Designing a minibinder against adenylate kinase

Target, an archaeal adenylate kinase: MGTIIVTGVPGVGKTTVVERAAEELGLEVVVYGTEMLEVAKKRGLVDHRDEMRHLDTETQREIQTAAAESIAAKGRVIVDTHGFIQTPEGYLPGIPKWVAERIEPETVVLVEADPEAIAARRADDETRERDEEAADEIDEHQGFNRHAASAVATLTGATVAVVENADGQVDEAVADFVNTVE

Starting binder: SSKEFKEYLKIVMKIIKDFYKKNGIKMSEEDFLQLYDFAADLVDEFMFLGMSLKELIEELFKLLERFKKR

Predicted starting complex, target first:
Amino acid sequence: MGTIIVTGVPGVGKTTVVERAAEELGLEVVVYGTEMLEVAKKRGLVDHRDEMRHLDTETQREIQTAAAESIAAKGRVIVDTHGFIQTPEGYLPGIPKWVAERIEPETVVLVEADPEAIAARRADDETRERDEEAADEIDEHQGFNRHAASAVATLTGATVAVVENADGQVDEAVADFVNTVE
Amino acid sequence: SSKEFKEYLKIVMKIIKDFYKKNGIKMSEEDFLQLYDFAADLVDEFMFLGMSLKELIEELFKLLERFKKR
């Protein structure tokens, strides 16, 4: 009986699925970024979240590790985090080796949807050509998240599950999530 | 923990609702769900990357302007 990591690209509808599934399962949801801030404050490393991204790499890794340890101590929870975050400098991993090894998840759940559907939900593009470009970027991001989940699975023995959140089918996505982790 | 996340999400959703009201735009149940998930995505990124509140608000208004055009 172990921790469930959940991730999905922006616009996939992850939060609604996770909140409803957690309520049905009776599980706490831990937002990883919030846990990192709490640990950083407790250790006196920051007073405000704005300071977090200015910390050196060694301190950021210390915070990531401590947050993962805190999560592992909670028993079975859902951890809402990022597989990869898209930034101007590239894709930033949200579940690096030192996080994955400390959490030791039972399962990594990827919430996915058709890239063109996600692009439409985001209202990113006012033209058809821009919709295709946005969908290509979303497809790439979902691919990176699958790579992150596979890496976590290899490091920890976790299973990987994909839950599709198609337009108008959030109830089915919630049921799929619940069935996957029961 | 998710307490701080939920508090910021509540704040962001209030800003969204006030924007719709100020602009006379009706919010359907479907619109609400999409905006709720987008608001959650923004707050999640804000917390994970340590983005400033100013940056969060700027991104939020970009999203709202796109929805207003629809």
């Amino acid at each position: 009986m172990g921790t469930i990591i959940v991730t999905g690209v922006p616009g996939v509808g992850k939060t609604t699925v996770v909140e409803r599934a957690a309520e049905e399962l009776g599980l706490e949801v831990v937002v990883y970024g919030t846990e990192m801030l709490e640990v950083a404050k407790k250790r006196g490393l920051v007073d405000h979240r704005d300071e977090m991204r200015h910390l050196d790499t060694e301190t950021q890794r210390e915070i990531q590790t401590a947050a993962a340890e805190s999560i592992a101590a909670k028993g079975r929870v859902i951890v809402d985090t990022h597989g990869f975050i898209q930034t101007p400098e590239g894709y930033l991993p949200g579940i690096p080796k030192w996080v994955a090894e400390r959490i030791e998840p039972e399962t990594v759940v990827l919430v996915e949807a058709d890239p063109e559907a996600i692009a439409a939900r985001r209202a990113d593009d006012e033209t058809r050509e821009r919709d295709e470009e946005a969908a290509d970027e979303i497809d790439e991001h979902q691919g990176f998240n699958r790579h992150a989940a596979s890496a976590v699975a290899t490091l920890t023995g976790a299973t990987v599950a994909v839950v599709e959140n198609a337009d108008g089918q959030v109830d089915e996505a919630v049921a799929d999530f619940v069935n996957t982790v029961e | 923990s998710s307490k701080e996340f939920k508090e910021y999400l509540k704040i962001v959703m209030k800003i969204i609702k006030d924007f719709y009201k100020k602009n006379g735009i009706k919010m359907s149940e479907e619109d609400f769900l999409q905006l709720y998930d987008f608001a959650a995505d923004l707050v999640d990124e804000f917390m994970f990357l340590g983005m400033s509140l100013k940056e969060l608000i700027e991104e939020l208004f970009k999203l709202l302007e796109r929805f207003k055009k629809r």

Every structure and binding outcome described here comes from computation, and none has been measured in an experiment.

Mutant 1. In the starting binder, the first baseline, Asp37 rests against target Gly13 and hydrogen-bonds to Thr16, while binder Phe46 touches target Arg49. What do Asp37Gln and Phe46Tyr, both in helix 2, do? Result: The mutant is predicted to bind far more weakly and is dropped. No reliable pose emerges, so contacts cannot show which substitution is responsible.

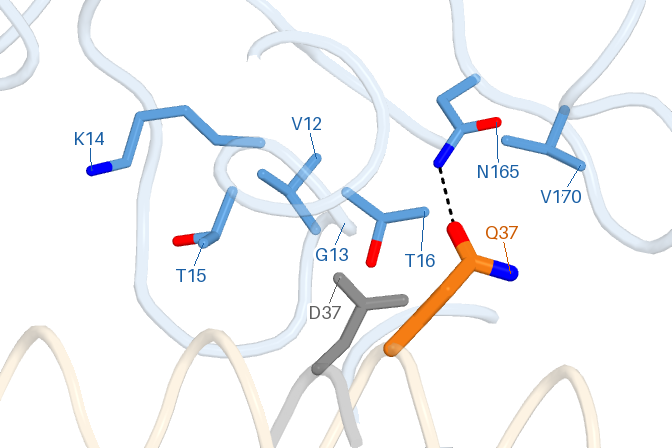
Asp37Gln near target Gly13, Thr15 and Thr16, with the old side chain gray, the new one orange and target residues blue. Here and below, any dashes link polar atoms that lie close in one sampled model; the text goes by what most predictions agree on, which may be fewer bonds.

Mutant 2. Binder Asp37 bonds to target Thr16, while loop residue Met51 only grazes target Arg49, Asp50 and Arg53. How do Asp37Gly and Met51Arg fare? Result: The pair is computed to be very unfavorable, and the baseline stands. The binder's placement is uncertain, but glycine cannot supply side-chain hydrogen bonds, and the added arginine might repel the target's arginines.

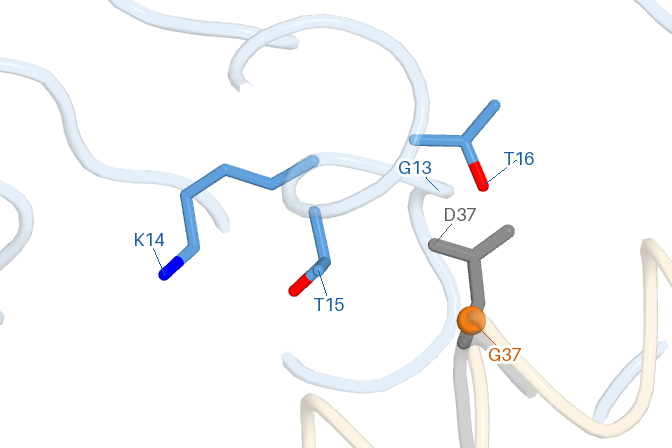
Asp37Gly, overlaid on the baseline pose, beside target Gly13 to Thr16.

Mutant 3. In helix 2, binder Met47 touches target Thr34 and Arg49, and nearby Met51 hardly reaches the target. What follows from Met47Ile and Met51Tyr? Result: The modelled interaction gets stronger, and this becomes the baseline. Ile47 meets target Gly33 and Arg49, Tyr51 lies against target Arg53, and binder Glu4 gains a hydrogen bond to target Thr34. An aromatic ring plausibly suits arginine's flat end, though neither substitution is tested alone.

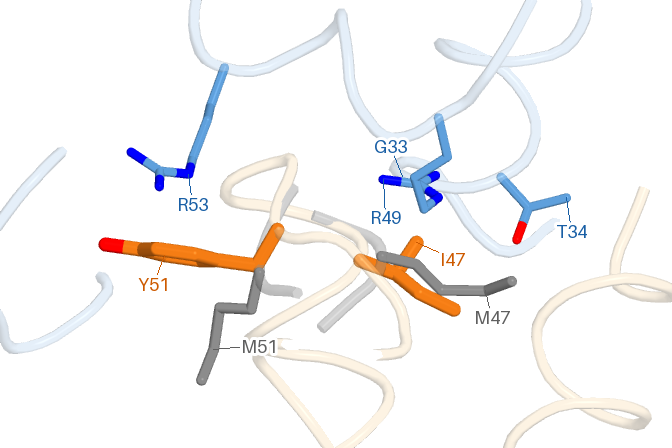
Met47Ile and Met51Tyr with target Gly33, Thr34, Arg49 and Arg53.

Mutant 4. Glu4, in binder helix 1, hydrogen-bonds to target Thr34 and forms a salt bridge with Arg49; binder Asp37 contacts target Gly13 and Thr16. What about Glu4Lys with Asp37Leu? Result: They are expected to hurt greatly and are discarded. With no dependable pose, the reasons are tentative: lysine may repel target Arg49, and leucine's side chain cannot hydrogen-bond.

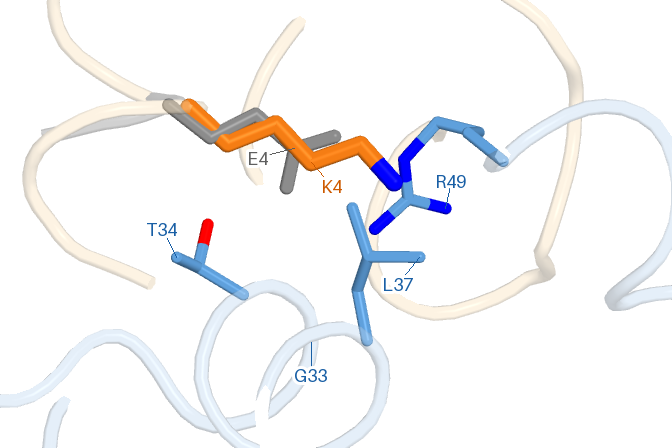
Glu4Lys, overlaid on the baseline pose, near target Thr34, Leu37 and Arg49.

Mutant 5. In helix 2, binder Gln34 leans on target Arg121, and binder Phe38 on target Arg122. Do Gln34Asn and Phe38Tyr help or hurt? Result: Together they are predicted to strengthen binding, and both are kept. Asn34 retains its partner, while Tyr38 also reaches target Pro10 and Gly11. Binder Asp41 gains hydrogen bonds to target Val12 and Thr15, suggesting a closer fit along this glycine-rich loop.

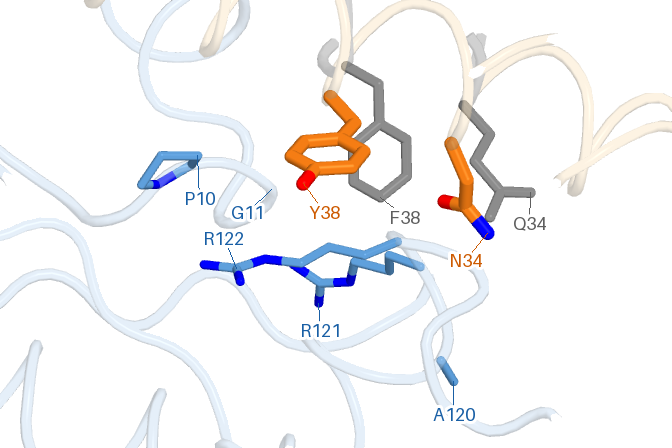
Phe38Tyr and Gln34Asn with target Pro10, Gly11, Arg121 and Arg122.

Mutant 6. Binder Tyr38 spans target Pro10, Gly11 and Arg122, and loop residue Ser52 touches target Asp50. What is the effect of Tyr38Phe and Ser52Thr? Result: The modelled interaction gets much weaker, so the baseline stays. Thr52 keeps the old contact, but Phe38 has no lasting partner. The missing hydroxyl is the likelier cause, perhaps because it helps seat the ring beside the polar loop backbone.

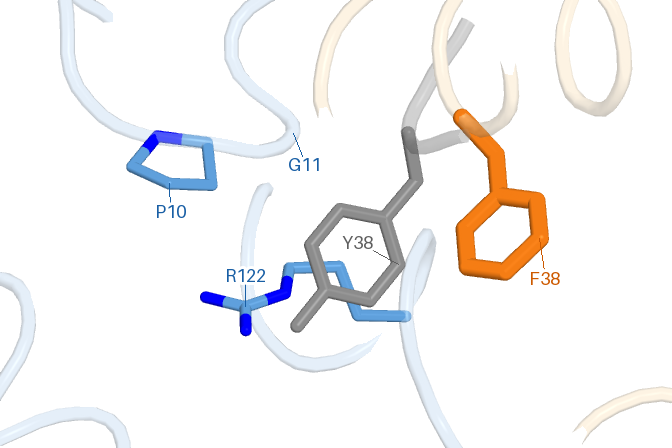
Tyr38Phe beside target Pro10, Gly11 and Arg122.

Mutant 7. Phe48, in binder helix 2, nestles among target Tyr32, Met36, His82, Ile85 and Gly94; loop residue Gly50 skims target Arg49, Met52 and Arg53. How do Phe48Leu and Gly50Phe perform? Result: This mutant is predicted to bind far more weakly and is set aside. Its pose is unresolved. Leucine may underfill the pocket, or the new ring may crowd the binder's loop.

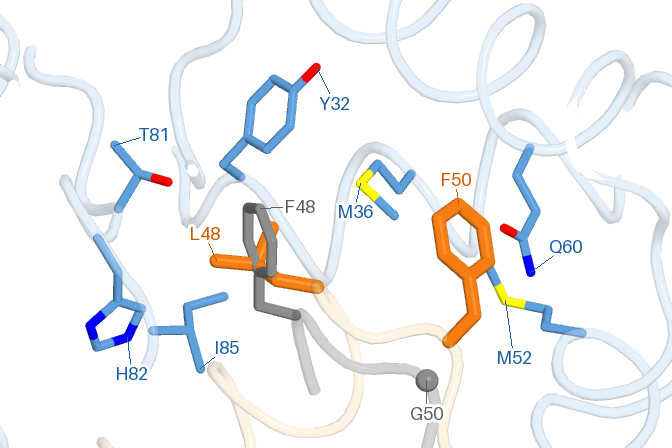
Phe48Leu and Gly50Phe with target Tyr32, Met36, Met52, His82 and Ile85.

Mutant 8. Near the binder's N-terminus, Ser2 brushes target Val29 and Val31, and Tyr8 in helix 1 brushes target Arg49. What comes of Ser2Asn and Tyr8Asp? Result: The pair is computed to be favorable and joins the baseline. Asn2 hydrogen-bonds to the backbone of both valines, and Asp8 forms a salt bridge with target Arg49. These gains probably outweigh the hydrogen bonds lost by binder Ser1.

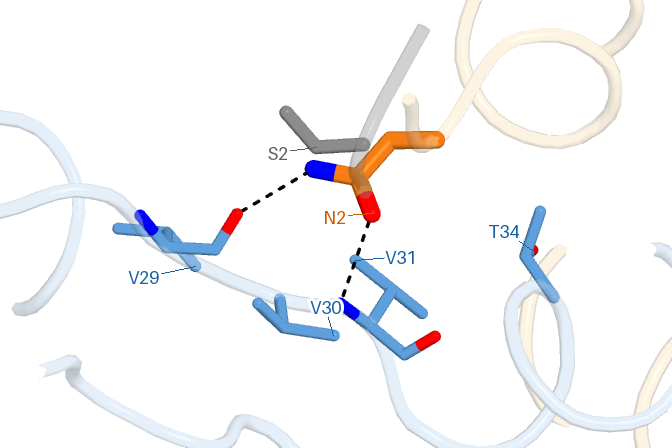
Ser2Asn alongside target Val29, Val30 and Val31.

Mutant 9. Binder Asp37 now hydrogen-bonds to target Thr15 and Thr16, and the backbone of binder Gly50 to target Arg53. What happens with Asp37Ala and Gly50Glu? Result: They are predicted to weaken binding sharply, and neither is kept. Glu50 adds contacts with target Met52 and Arg53, but Ala37 scarcely meets the target. Losing the aspartate's hydrogen bonds probably costs the most.

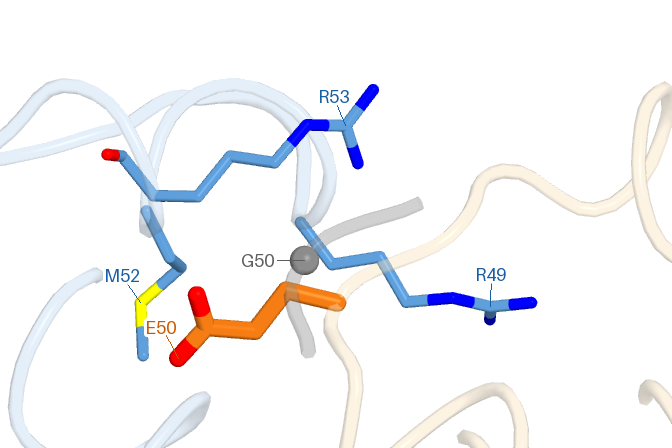
Gly50Glu near target Arg49, Met52 and Arg53.

Mutant 10. Binder Asn34 touches target Arg121, and binder Gly50 bonds to target Arg53. Which way do Asn34Asp and Gly50Asp move the prediction? Result: They are expected to hurt, leaving the baseline unchanged. Both contacts persist, and binder Asp50 adds one with target Met52. Binder Tyr38 and Ile47 lose some packing, but the contacts offer no clear explanation.

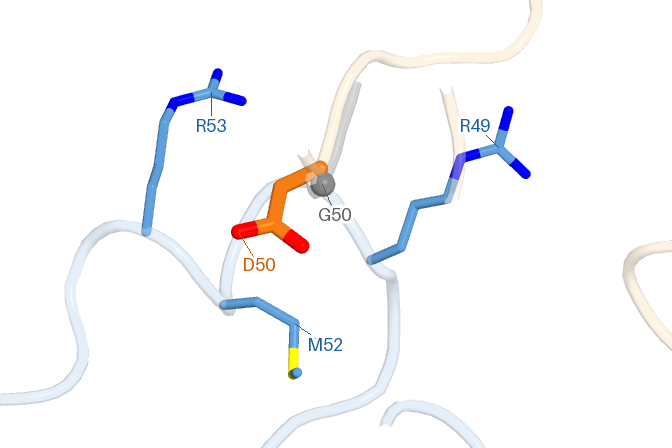
Gly50Asp near target Arg49, Met52 and Arg53.

Mutant 11. Binder Tyr38 covers target Pro10, Gly11 and Arg122, while binder Ile47 meets target Thr34 and Arg49. What do Tyr38Phe and Ile47Phe do? Result: The combination is computed to be highly unfavorable and is dropped. Phe47 additionally reaches target Gly33 and Leu37, yet Phe38 again lacks a stable contact. The echo of mutant 6 points to the tyrosine, although binder Glu4 also loses its salt bridge with target Arg49.

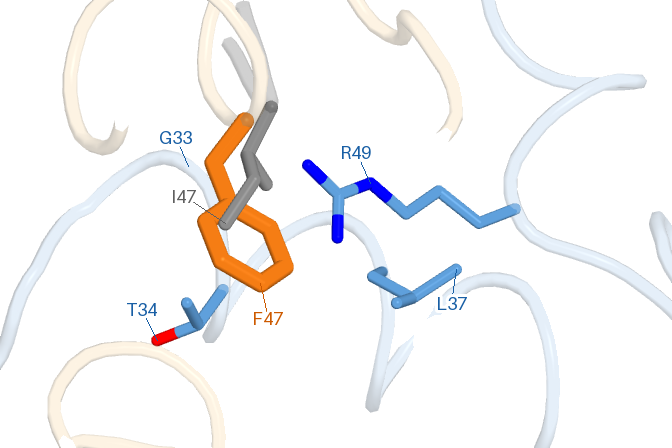
Ile47Phe among target Gly33, Thr34, Leu37 and Arg49.

Mutant 12. Binder Asn2 bonds to the backbone of target Val29 and Val31, and Leu49 in helix 2 touches target Ile85. How do Asn2Ile and Leu49Tyr fare? Result: The modelled interaction gets far weaker, and the baseline holds. Both new side chains touch the same partners, but the hydrogen bonds at position 2 vanish, and binder Tyr38 slips off target Pro10 and Gly11. Nonpolar contact seems a poor replacement for bonding to the strand.

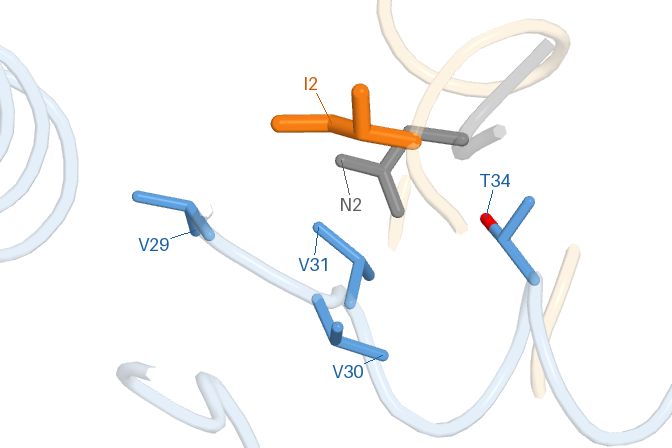
Asn2Ile alongside target Val29, Val30 and Val31.

Mutant 13. Binder Leu49 sits against target Ile85, and Phe67 in helix 3 against target Arg122 and Ala123. What about Leu49Gln with Phe67Met? Result: The mutant is predicted to bind more weakly and is not carried forward. Gln49 still meets target Ile85, while Met67 keeps only target Ala123. Polar glutamine may suit isoleucine less well, and binder Arg66 also loses a hydrogen bond to target Arg122.

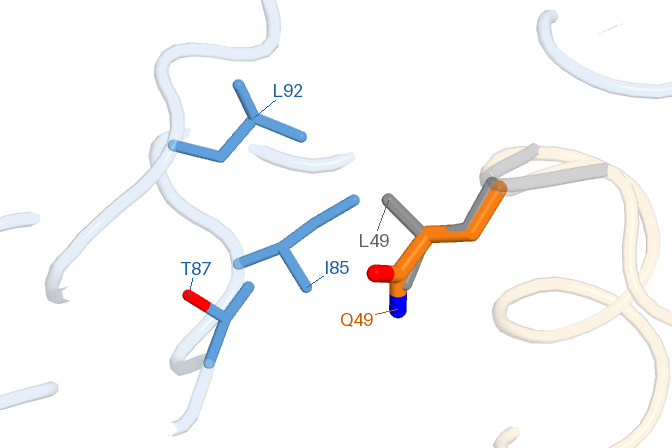
Leu49Gln with target Ile85, Thr87 and Leu92.

Mutant 14. Binder Asn2 bonds to target Val29 and Val31; Arg66 in helix 3 bonds to the backbone of target Arg122 and Ala123 and pairs with Asp124. What follows from Asn2Ser and Arg66Val? Result: They are predicted to weaken binding, so both are discarded. Ser2 merely rests on target Val31, and Val66 makes only glancing contact. Both side chains are probably too short, and valine too nonpolar, to maintain the old bonds.

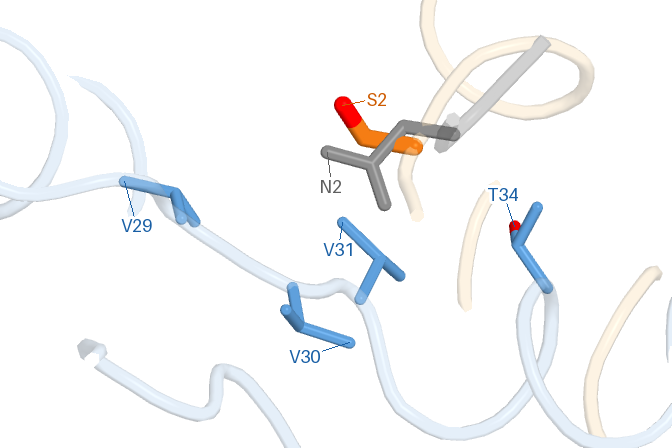
Asn2Ser alongside target Val29, Val30 and Val31.

Mutant 15. Binder Asp37 hydrogen-bonds to target Thr15 and Thr16, and binder Phe67 touches target Arg122 and Ala123. What is the effect of Asp37Asn and Phe67Ile? Result: The mutant is predicted to bind more tightly and becomes the baseline. Asn37 preserves the hydrogen bonds, while Ile67 only grazes target Ala123. Position 37 thus appears to need a short polar group more than a charge. The contacts do not explain the gain itself.

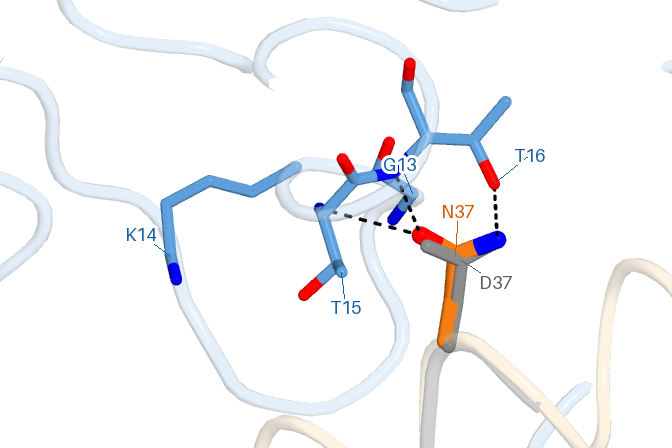
Asp37Asn beside target Gly13, Lys14, Thr15 and Thr16.

Mutant 16. Binder Asn34 touches target Arg121; Asp44 in helix 2 touches target Val31 and hydrogen-bonds to His82, near the target's like-charged Asp80. Do Asn34Glu and Asp44Ser help or hurt? Result: The pair is computed to be unfavorable, and the baseline remains. Glu34 keeps its partner, and Ser44 retains only the hydrogen bond. Lost packing may outweigh the relief from repulsion, though an acid at position 34 also features in mutant 10.

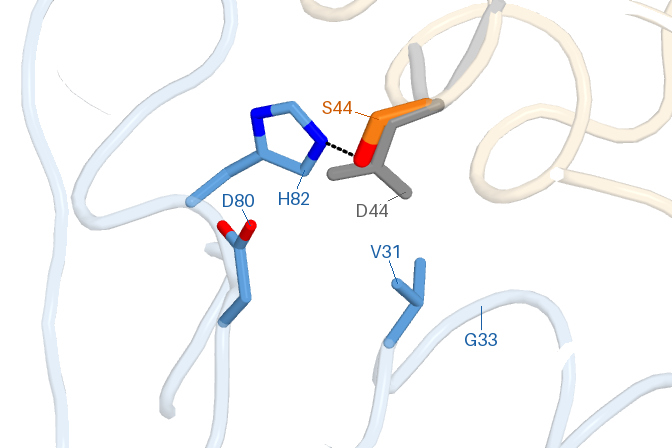
Asp44Ser with target Val31, Asp80 and His82.

Mutant 17. Midway along helix 2, binder Ala40 touches target Thr15; its neighbor Asp41 touches target Pro10, bonds to the Gly11 backbone and pairs with Lys14. How do Ala40Val and Asp41Ala perform? Result: They are expected to hurt severely and are dropped. Packing survives at both positions, but Ala41 makes neither polar bond, and binder Asn2 lets go of the target strand. The missing carboxylate is a likely cause, though valine's bulk may contribute.

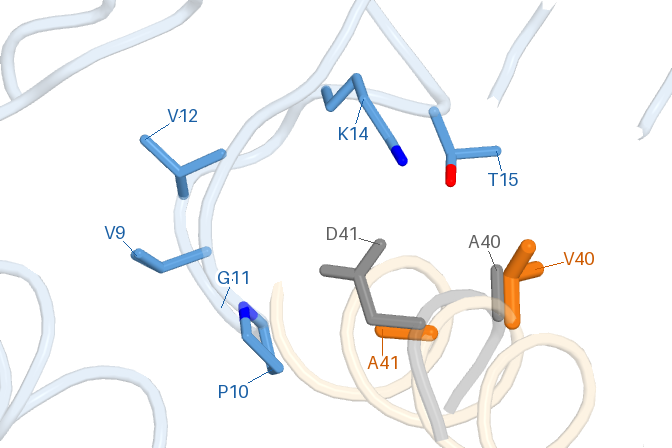
Asp41Ala and Ala40Val with target Pro10, Gly11, Lys14 and Thr15.

Mutant 18. Binder Asn37 hydrogen-bonds to target Thr15 and Thr16, and Glu55 in helix 3 forms a salt bridge with target Arg53. What happens with Asn37Leu and Glu55His? Result: The modelled interaction gets much weaker, so the baseline is retained. Leu37 lies against target Gly13 and Thr16 without hydrogen bonds, and His55 finds no consistent partner. Either polar loss could account for the decline.

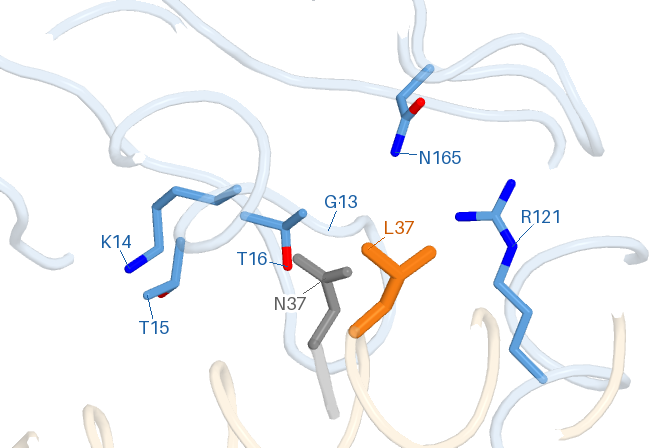
Asn37Leu near target Gly13, Thr15 and Thr16.

The best design overall is mutant 15, which has a confidently modelled interface and is predicted to bind far more tightly than the start. It carries Ser2Asn, Tyr8Asp, Gln34Asn, Asp37Asn, Phe38Tyr, Met47Ile, Met51Tyr and Phe67Ile.

Final binder: SNKEFKEDLKIVMKIIKDFYKKNGIKMSEEDFLNLYNYAADLVDEFIFLGYSLKELIEELFKLLERIKKR

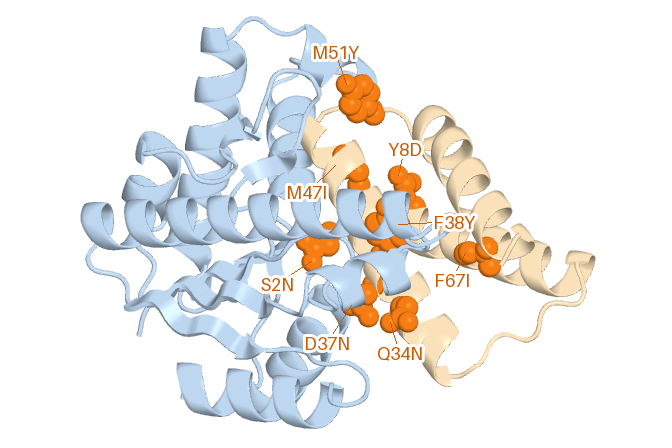
The final complex, with the target pale blue, the binder pale orange and side chains that differ from the start as orange spheres.

The predictions favor a binder whose helix 2 meets target Pro10 to Thr16 with well-placed polar groups: asparagine or aspartate at binder position 37, tyrosine at 38 and aspartate at 41. Further along, they favor binder Asp44 against target His82, Phe48 in the largely hydrophobic pocket, and aliphatic side chains at 47 and 49.

Around this core, the models favor binder Asn2 for bonding to the target strand, acids at 4, 8 and 55 facing target Arg49 and Arg53, Tyr51 against target Arg53, and Arg66 near target Asp124.

They disfavor nonpolar or longer side chains at binder position 37, phenylalanine at 38, acids at 34, replacement of Gly50, and trading hydrogen bonds for nonpolar contact. Because substitutions always come in pairs here, each preference is an inference, best supported where the pattern repeats, as at positions 2, 37 and 38.